# Fitting a helical minibinder to Phytoplasma YbeY

How can a small helical protein cover a patch of aromatic rings while also accommodating the charged and polar groups beside them? That was the problem posed by this site on the endoribonuclease YbeY from Phytoplasma, where a helix, several strands and their loops bring tyrosines and phenylalanines close to aspartates and lysines.

The target sequence: MDVKIINNTNFEINNLSIVLTQIFQNLDIGKKMNIIFVSDKYMKKVNNFYLKKNYTTDVLAFNDYTNDISLGDILIALPKAFKQAIQHNIRDEQEISFLALHGYFHLKGYEDKTEESLCEMIDLQQKILKKHNLHFDYY

The starting binder, 87 residues long: MGDEELIEKMVRLLSSEKGRQALIRYAIYIHGAASMDEALEKAYDILSRYFEKEGLDMKDLEAFIERVRNSKSLEEAREFVIKELRR

Computed backbone of the complex, before any changes:
């Protein structure tokens, strides 16, 4: 899939862009989506205004139903993701690739509202990450 | 048409779940834009596809885009779009 990475932060993201492009290049051939890095403040604003989801503000996904080629947009709170990587004792690219895949599976129609559906979704994410030597023991 | 009337109309036209998602995507791109021209190009692309898909009158979109274009600054344009999200 063609992934466009948009940096609305002041962080350097060149390595993250390379890694994310490599992960998605063999997924959904002929499709596209955007990954947009934002501040924690902006993510909270978006979450409060529309989705009313105040408990998790690290990744959001917005479908593009108007286009058979575009899946939509994934929004990642980049400073929060860096902090989570530290807390999980993993590399930044492992955490951020995990979040991007989580958003991707949401755009594909997967749900994570039950323990069973969440575990299924995480297993799919870690399978893809394993192919790129980015997998980790998240639980 | 005044700002309040235009906002109320756009809220009605984008009231579905899919319409609200299109508006949020628009707001994200105008927030991240480096210039008014970049903001308008990205926003028009997103919203025009929604209007075409839903069979909505493109004159209503053009009125909204013209109001955003006539904002005194990119920050005023962002604030105008935020008012619609808050509805």
């Amino acid at each position: 899939m063609d992934v466009k990475i948009i940096n609305n932060t002041n962080f350097e993201i060149n390595n993250l862009s390379i890694v994310l492009t490599q992960i998605f290049q063999n997924l959904d051939i002929g499709k596209k989506m955007n990954i947009i890095f934002v501040s924690d403040k902006y993510m909270k604003k978006v979450n409060n205004f529309y989705l009313k989801k105040n408990y998790t503000t690290d990744v959001l996904a917005f479908n593009d139903y108007t286009n058979d080629i575009s899946l939509g947009d994934i929004l990642i709170a980049l400073p929060k993701a860096f902090k989570q990587a530290i807390q999980h004792n993993i590399r930044d690219e492992q955490e951020i690739s995990f979040l991007a895949l989580h958003g991707y599976f949401h755009l594909k129609g997967y749900e994570d509202k039950t323990e069973e559906s969440l575990c299924e979704m995480i297993d799919l994410q870690q399978k893809i990450l394993k192919k790129h030597n980015l997998h980790f023991d998240y639980y | 048409m005044g700002d309040e009337e235009l906002i109320e109309k756009m809220v009605r036209l984008l009231s579905s779940e899919k319409g609200r998602q299109a508006l949020i995507r628009y707001a994200i791109y105008i927030h991240g834009a480096a210039s008014m021209d970049e903001a308008l190009e990205k926003a028009y692309d997103i919203l025009s596809r929604y209007f075409e898909k839903e069979g909505l009158d493109m004159k209503d979109l053009e009125a909204f885009i013209e109001r955003v274009r006539n904002s005194k600054s990119l920050e005023e344009a962002r604030e105008f779009v935020i008012k619609e999200l808050r509805r």

All the structures and outcomes here were predicted by computation, and none was checked by experiment. We will compare each variant with the working design, the best one up to that point. Swaps always refer to the binder.

## 1. R49E

We begin on binder helix 3, where R49 formed a salt bridge with target D64. Swapping it for glutamate gave a predicted loss. The binder could not be placed reliably, but an acid facing an aspartate would plausibly turn attraction into repulsion.

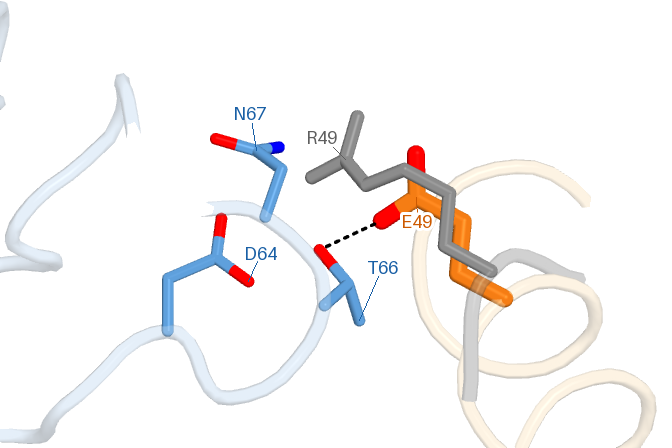
R49E near target D64, T66 and N67, with the old side chain in gray, the new one in orange and target residues in blue. Throughout, dashed lines are the polar contacts of just the one model drawn; only those that persist from model to model count as bonds in the text.

## 2. Q21M

On helix 2, Q21 rested against target Y50 and hydrogen-bonded to the backbone of target N63. With methionine there, the ranking hardly moved, and the swap was not kept. M21 touched target Y50, F62 and N63, so added packing may have offset the missing hydrogen bond.

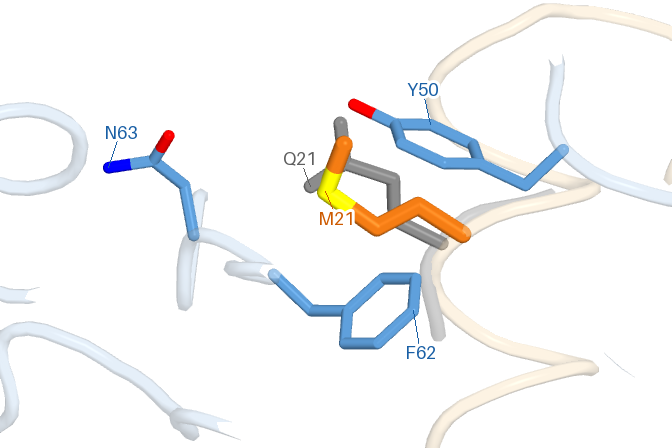
Q21M beside target Y50, F62 and N63.

## 3. Q21H

Histidine next replaced the same glutamine. This variant ranked about level, leaving the working design unchanged. H21 kept the bond to target N63, added one to target Y50 and lay against target Y50, F62 and Y65. Binder E17 lost its own bond to that Y50, perhaps cancelling any benefit.

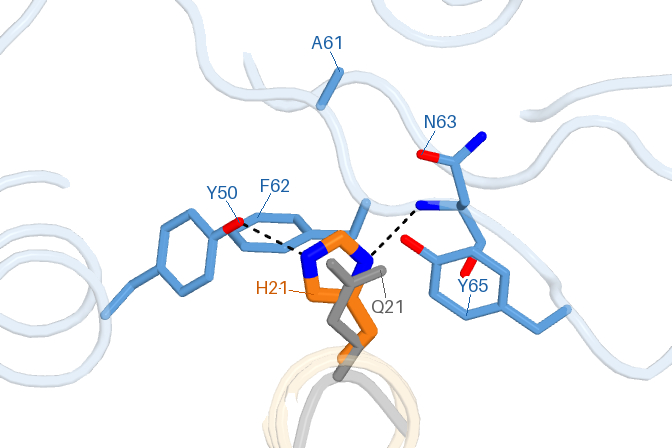
Q21H among target Y50, F62, N63 and Y65.

## 4. Q21T

Threonine then took the place of Q21, beside target Y50 and N63. The predicted gain was large, and this became the working design.

T21 gave up both old contacts and settled against target F62 and Y65. Binder E17 traded target Y50 for a salt bridge with target K53, and binder I28 shifted from target Y42 to V46. Histidine had reached F62 and Y65 too, so those contacts alone cannot explain the gain. Perhaps a short, branched side chain let the whole helix sit better.

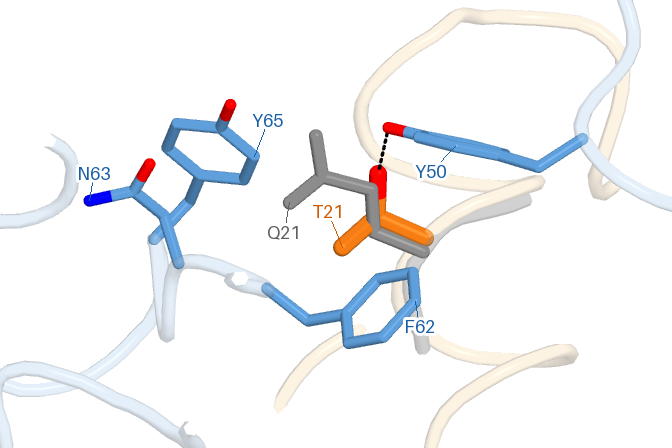
Q21T with target Y50, F62, N63 and Y65.

## 5. R25Y, H31E and I82L

Three swaps came together here. Binder R25 had lain against target F62 and formed salt bridges with target D64 and D73, while H31 touched target Y42 and I82 touched target F49. The variant ranked far lower, with no dependable placement. Losing the salt bridges is a likely cause, although the three effects cannot be separated.

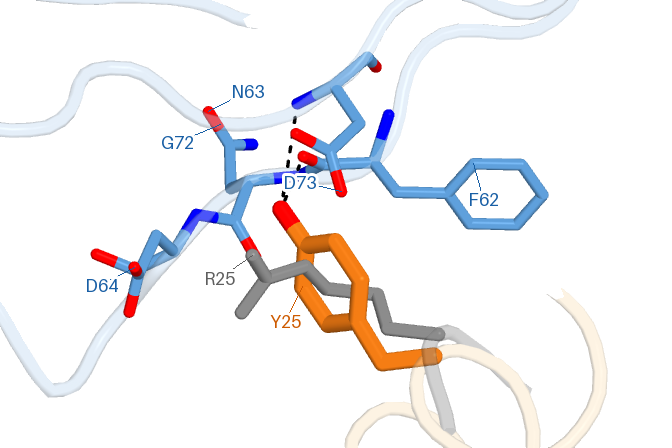
R25Y near target F62, D64 and D73.

## 6. I24Y

Binder I24, nestled against target Y50 and F62, became tyrosine. The modelled interface deteriorated sharply, and its geometry became uncertain. The space by those rings probably suited a compact hydrocarbon better than a long aromatic group with a polar tip.

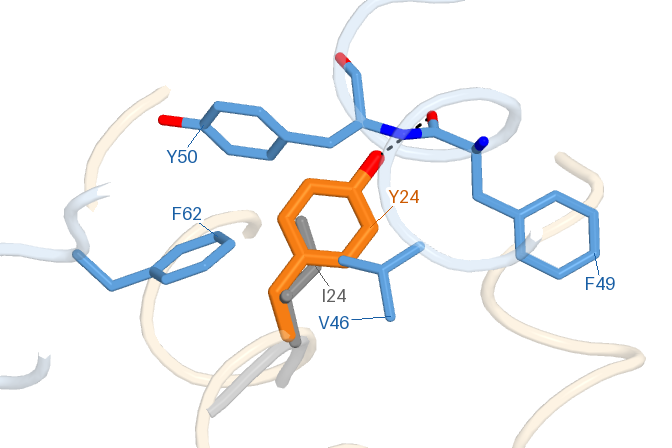
I24Y among target V46, F49, Y50 and F62.

## 7. R49E

The glutamate swap returned, now alongside T21, in a design where R49 both paired with target D64 and touched target T66. This time the predicted loss was large. Again no trustworthy arrangement emerged, and repulsion from D64 would fit both results.

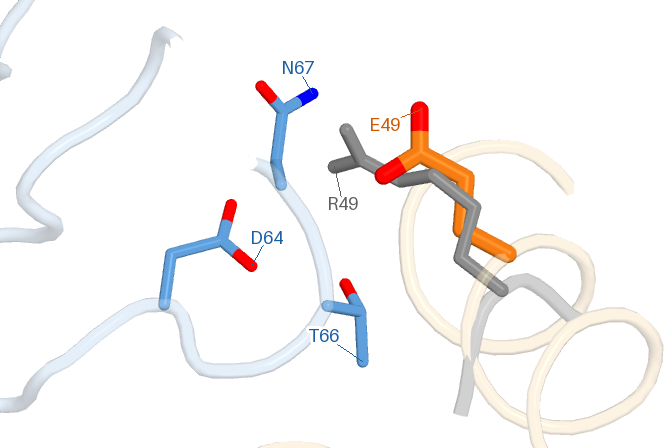
R49E beside target D64, T66 and N67.

## 8. R20K, R25G and A27L

These swaps all fell on helix 2. R20 had only grazed target F49, R25 had bridged target D64 and D73, and the backbone of A27 had hydrogen-bonded to target Y42. Together they were expected to hurt badly, and the complex could not be modelled with confidence. Glycine removes the charge and tends to destabilize helices, making R25G a suspect, but either companion could have contributed.

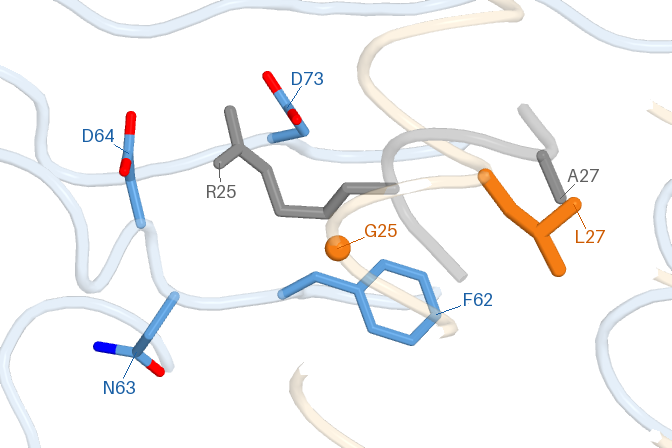
R25G and A27L with target F62, N63, D64 and D73.

## 9. I82S

Over on helix 5, I82 leaned on target F49 and was swapped for serine. The modelled interface improved, and S82 was carried forward.

The serine touched target Y50 and hydrogen-bonded to it. Binder L85 moved from target F49 to that same tyrosine, and binder R20 bonded to its backbone, while the E17 salt bridge to target K53 disappeared. A polar residue may have suited this edge better, letting its neighbors regroup.

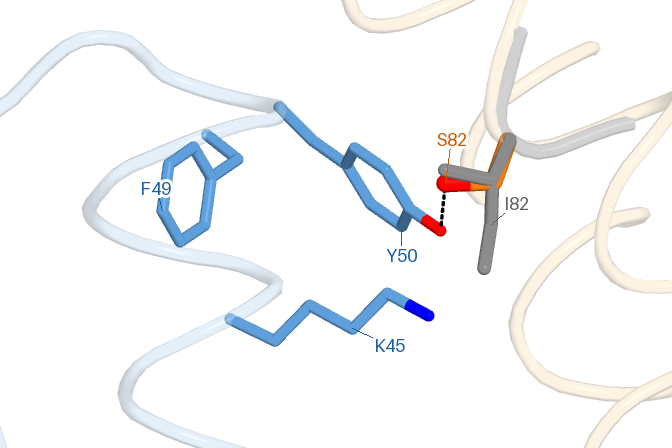
I82S near target K45, F49 and Y50.

## 10. E84I

Nearby, binder E84 had no lasting contact with the target. Isoleucine there left the ranking essentially unchanged and was not adopted at this point. It made no stable contact either, which probably explains the indifference.

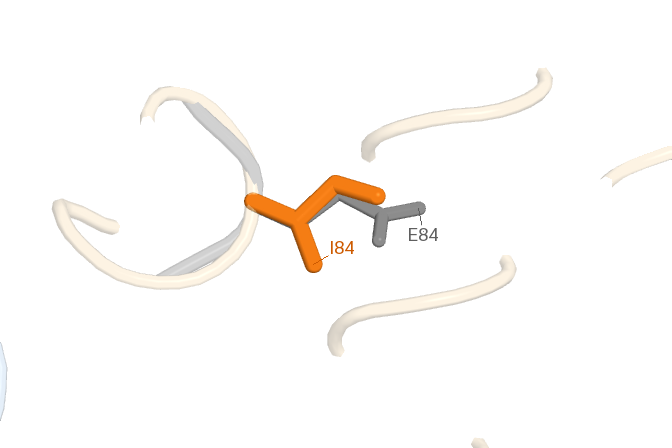
E84I, with no target residue close enough to draw.

## 11. Y50T

Now consider the binder's own Y50, on helix 3, which rested on T66 in a target loop. Threonine in its place brought a large predicted loss. It scarcely reached T66, and binder R20 and S82 both lost their hydrogen bonds to the target's Y50. The large ring may have propped the binder in a favorable orientation.

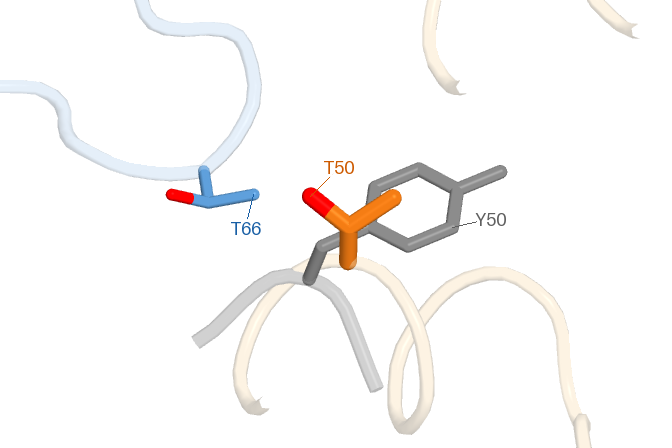
Binder swap Y50T beside target T66.

## 12. Y50N

Asparagine was then substituted for that tyrosine against target T66. The variant ranked far below the working design. N50 only brushed T66, and binder R20 again lost its bond to the target backbone. Both small polar replacements seemed to lack the ring's reach.

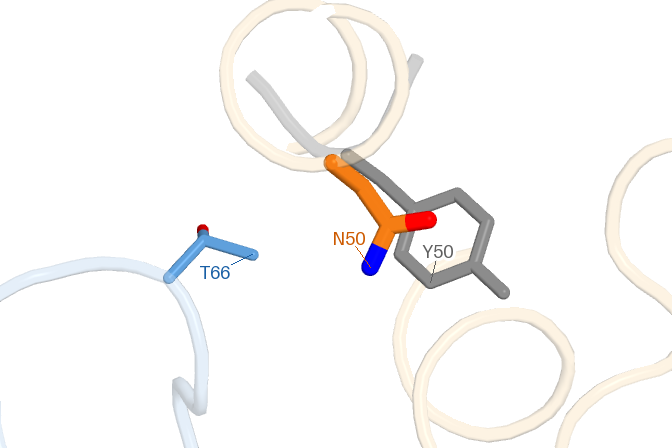
Binder swap Y50N beside target T66.

## 13. K18I

Back on helix 2, K18 lay along target Y65. Exchanging it for isoleucine was expected to hurt. I18 still touched that ring, but binder T21 no longer did, suggesting that a stiff, branched side chain shared it less easily than a flexible lysine.

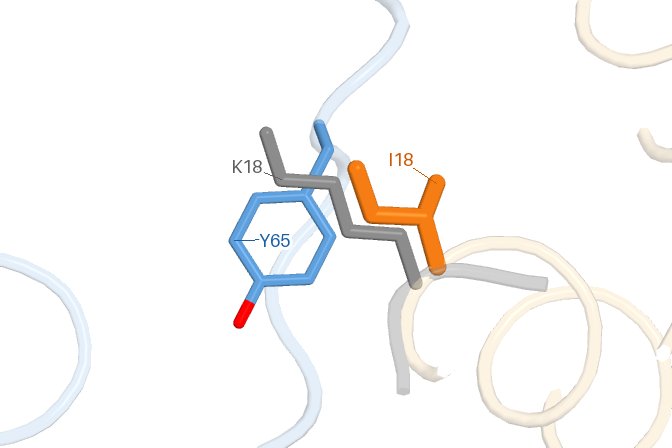
K18I next to target Y65.

## 14. Y29M, S48G and E84I

Binder Y29 had contacted target I6, I36 and D73, with hydrogen bonds to target N34 and D73. Neither S48 nor E84 had a consistent partner on the target. The combination ranked higher, and all three swaps entered the working design.

M29 lay against target I6 and N34 without hydrogen bonds, G48 and I84 made no lasting contacts, and binder A27 lost its backbone bond to target Y42. Flexible methionine may have fitted the target's strands better, but the contacts offer no clear explanation. E84I alone had been neutral, and neither other swap was tried singly.

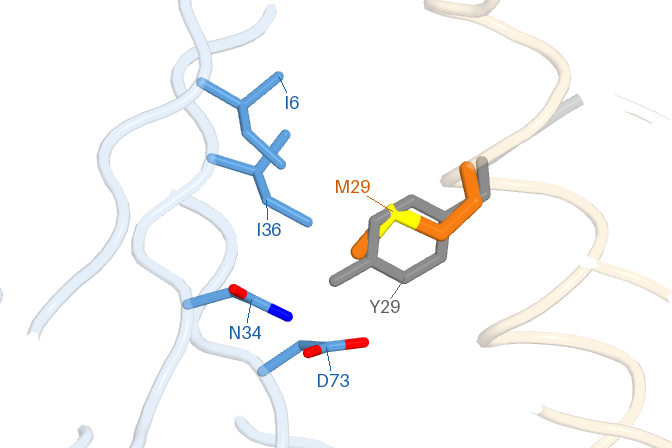
Y29M among target I6, N34, I36 and D73.

## 15. S82E

Binder S82, hydrogen-bonded to target Y50, next became glutamate. The result was roughly a tie, so serine stayed. E82 touched target K45 and F49 and formed a salt bridge with the lysine, apparently exchanging one useful polar interaction for another.

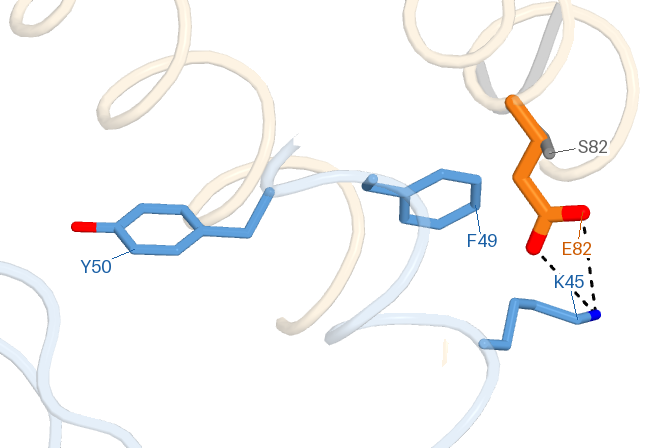
S82E with target K45, F49 and Y50.

## 16. K59S

On helix 4, K59 had no regular target partner. Swapping it for serine made no appreciable difference to the prediction, and lysine was retained. S59 found no partner either, as one would expect away from the interface.

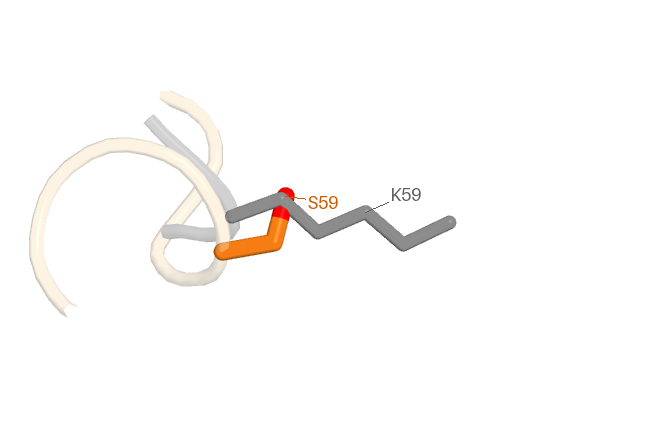
K59S, with no target residue near enough to show.

## 17. R86G

Binder R86, on helix 5, lay against target F49 and shared a backbone hydrogen bond with target K52. With glycine there, the modelled interface deteriorated. G86 held no stable contact, binder R20 and S82 lost their bonds to target Y50, and binder R20 and I24 picked up target F49. The arginine may have held this edge of the interface in register.

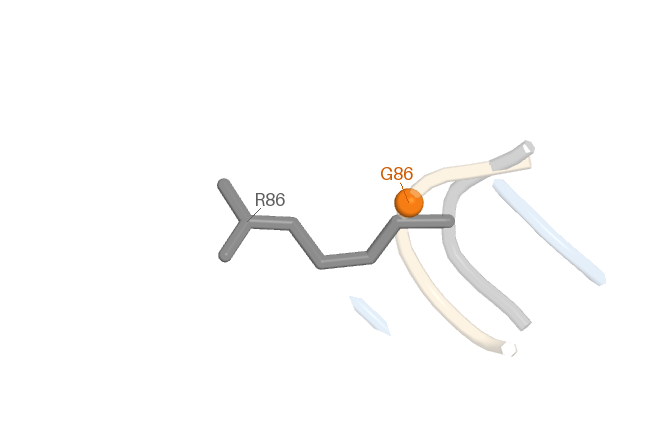
R86G, with the old binder laid onto the new pose and no target residue close enough to draw.

## What the predictions favor

The best design overall was variant 14, carrying Q21T, Y29M, S48G, I82S and E84I. It ranked far above the start, and its interface was predicted with confidence.

Its sequence: MGDEELIEKMVRLLSSEKGRTALIRYAIMIHGAASMDEALEKAYDILGRYFEKEGLDMKDLEAFIERVRNSKSLEEAREFVSKILRR

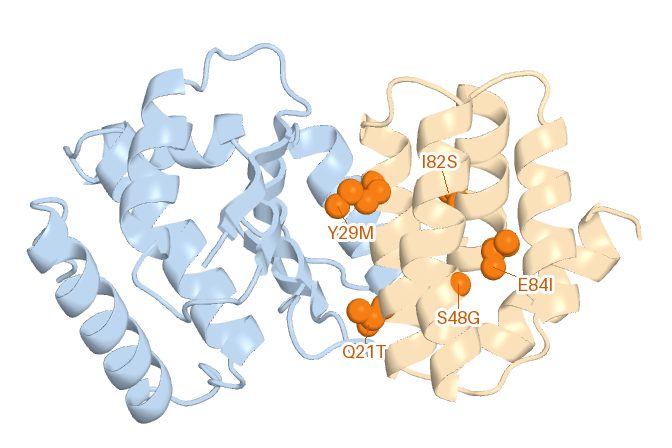
The final complex, with the target in pale blue, the binder in pale orange and side chains that differ from the start as orange spheres.

So what does this target want? The predictions favor a binder whose helix 2 covers the aromatic patch around target F62 with compact side chains: threonine at 21 and isoleucine at 24, supported by I28, which was never varied. Beside them, they favor lysine at 18 against target Y65. Arginine at 25 facing target D64 and D73, and methionine at 29 over the strands, also appear suitable, though that evidence came from combined swaps.

On the binder's flanks, the predictions favor arginine at 49 and tyrosine at 50 against the target loop, a polar serine or glutamate at 82, and arginine at 86 over target F49. They argue against an acid at 49, a bulky ring at 24, isoleucine at 18, and cutting back the long side chains at 50 and 86.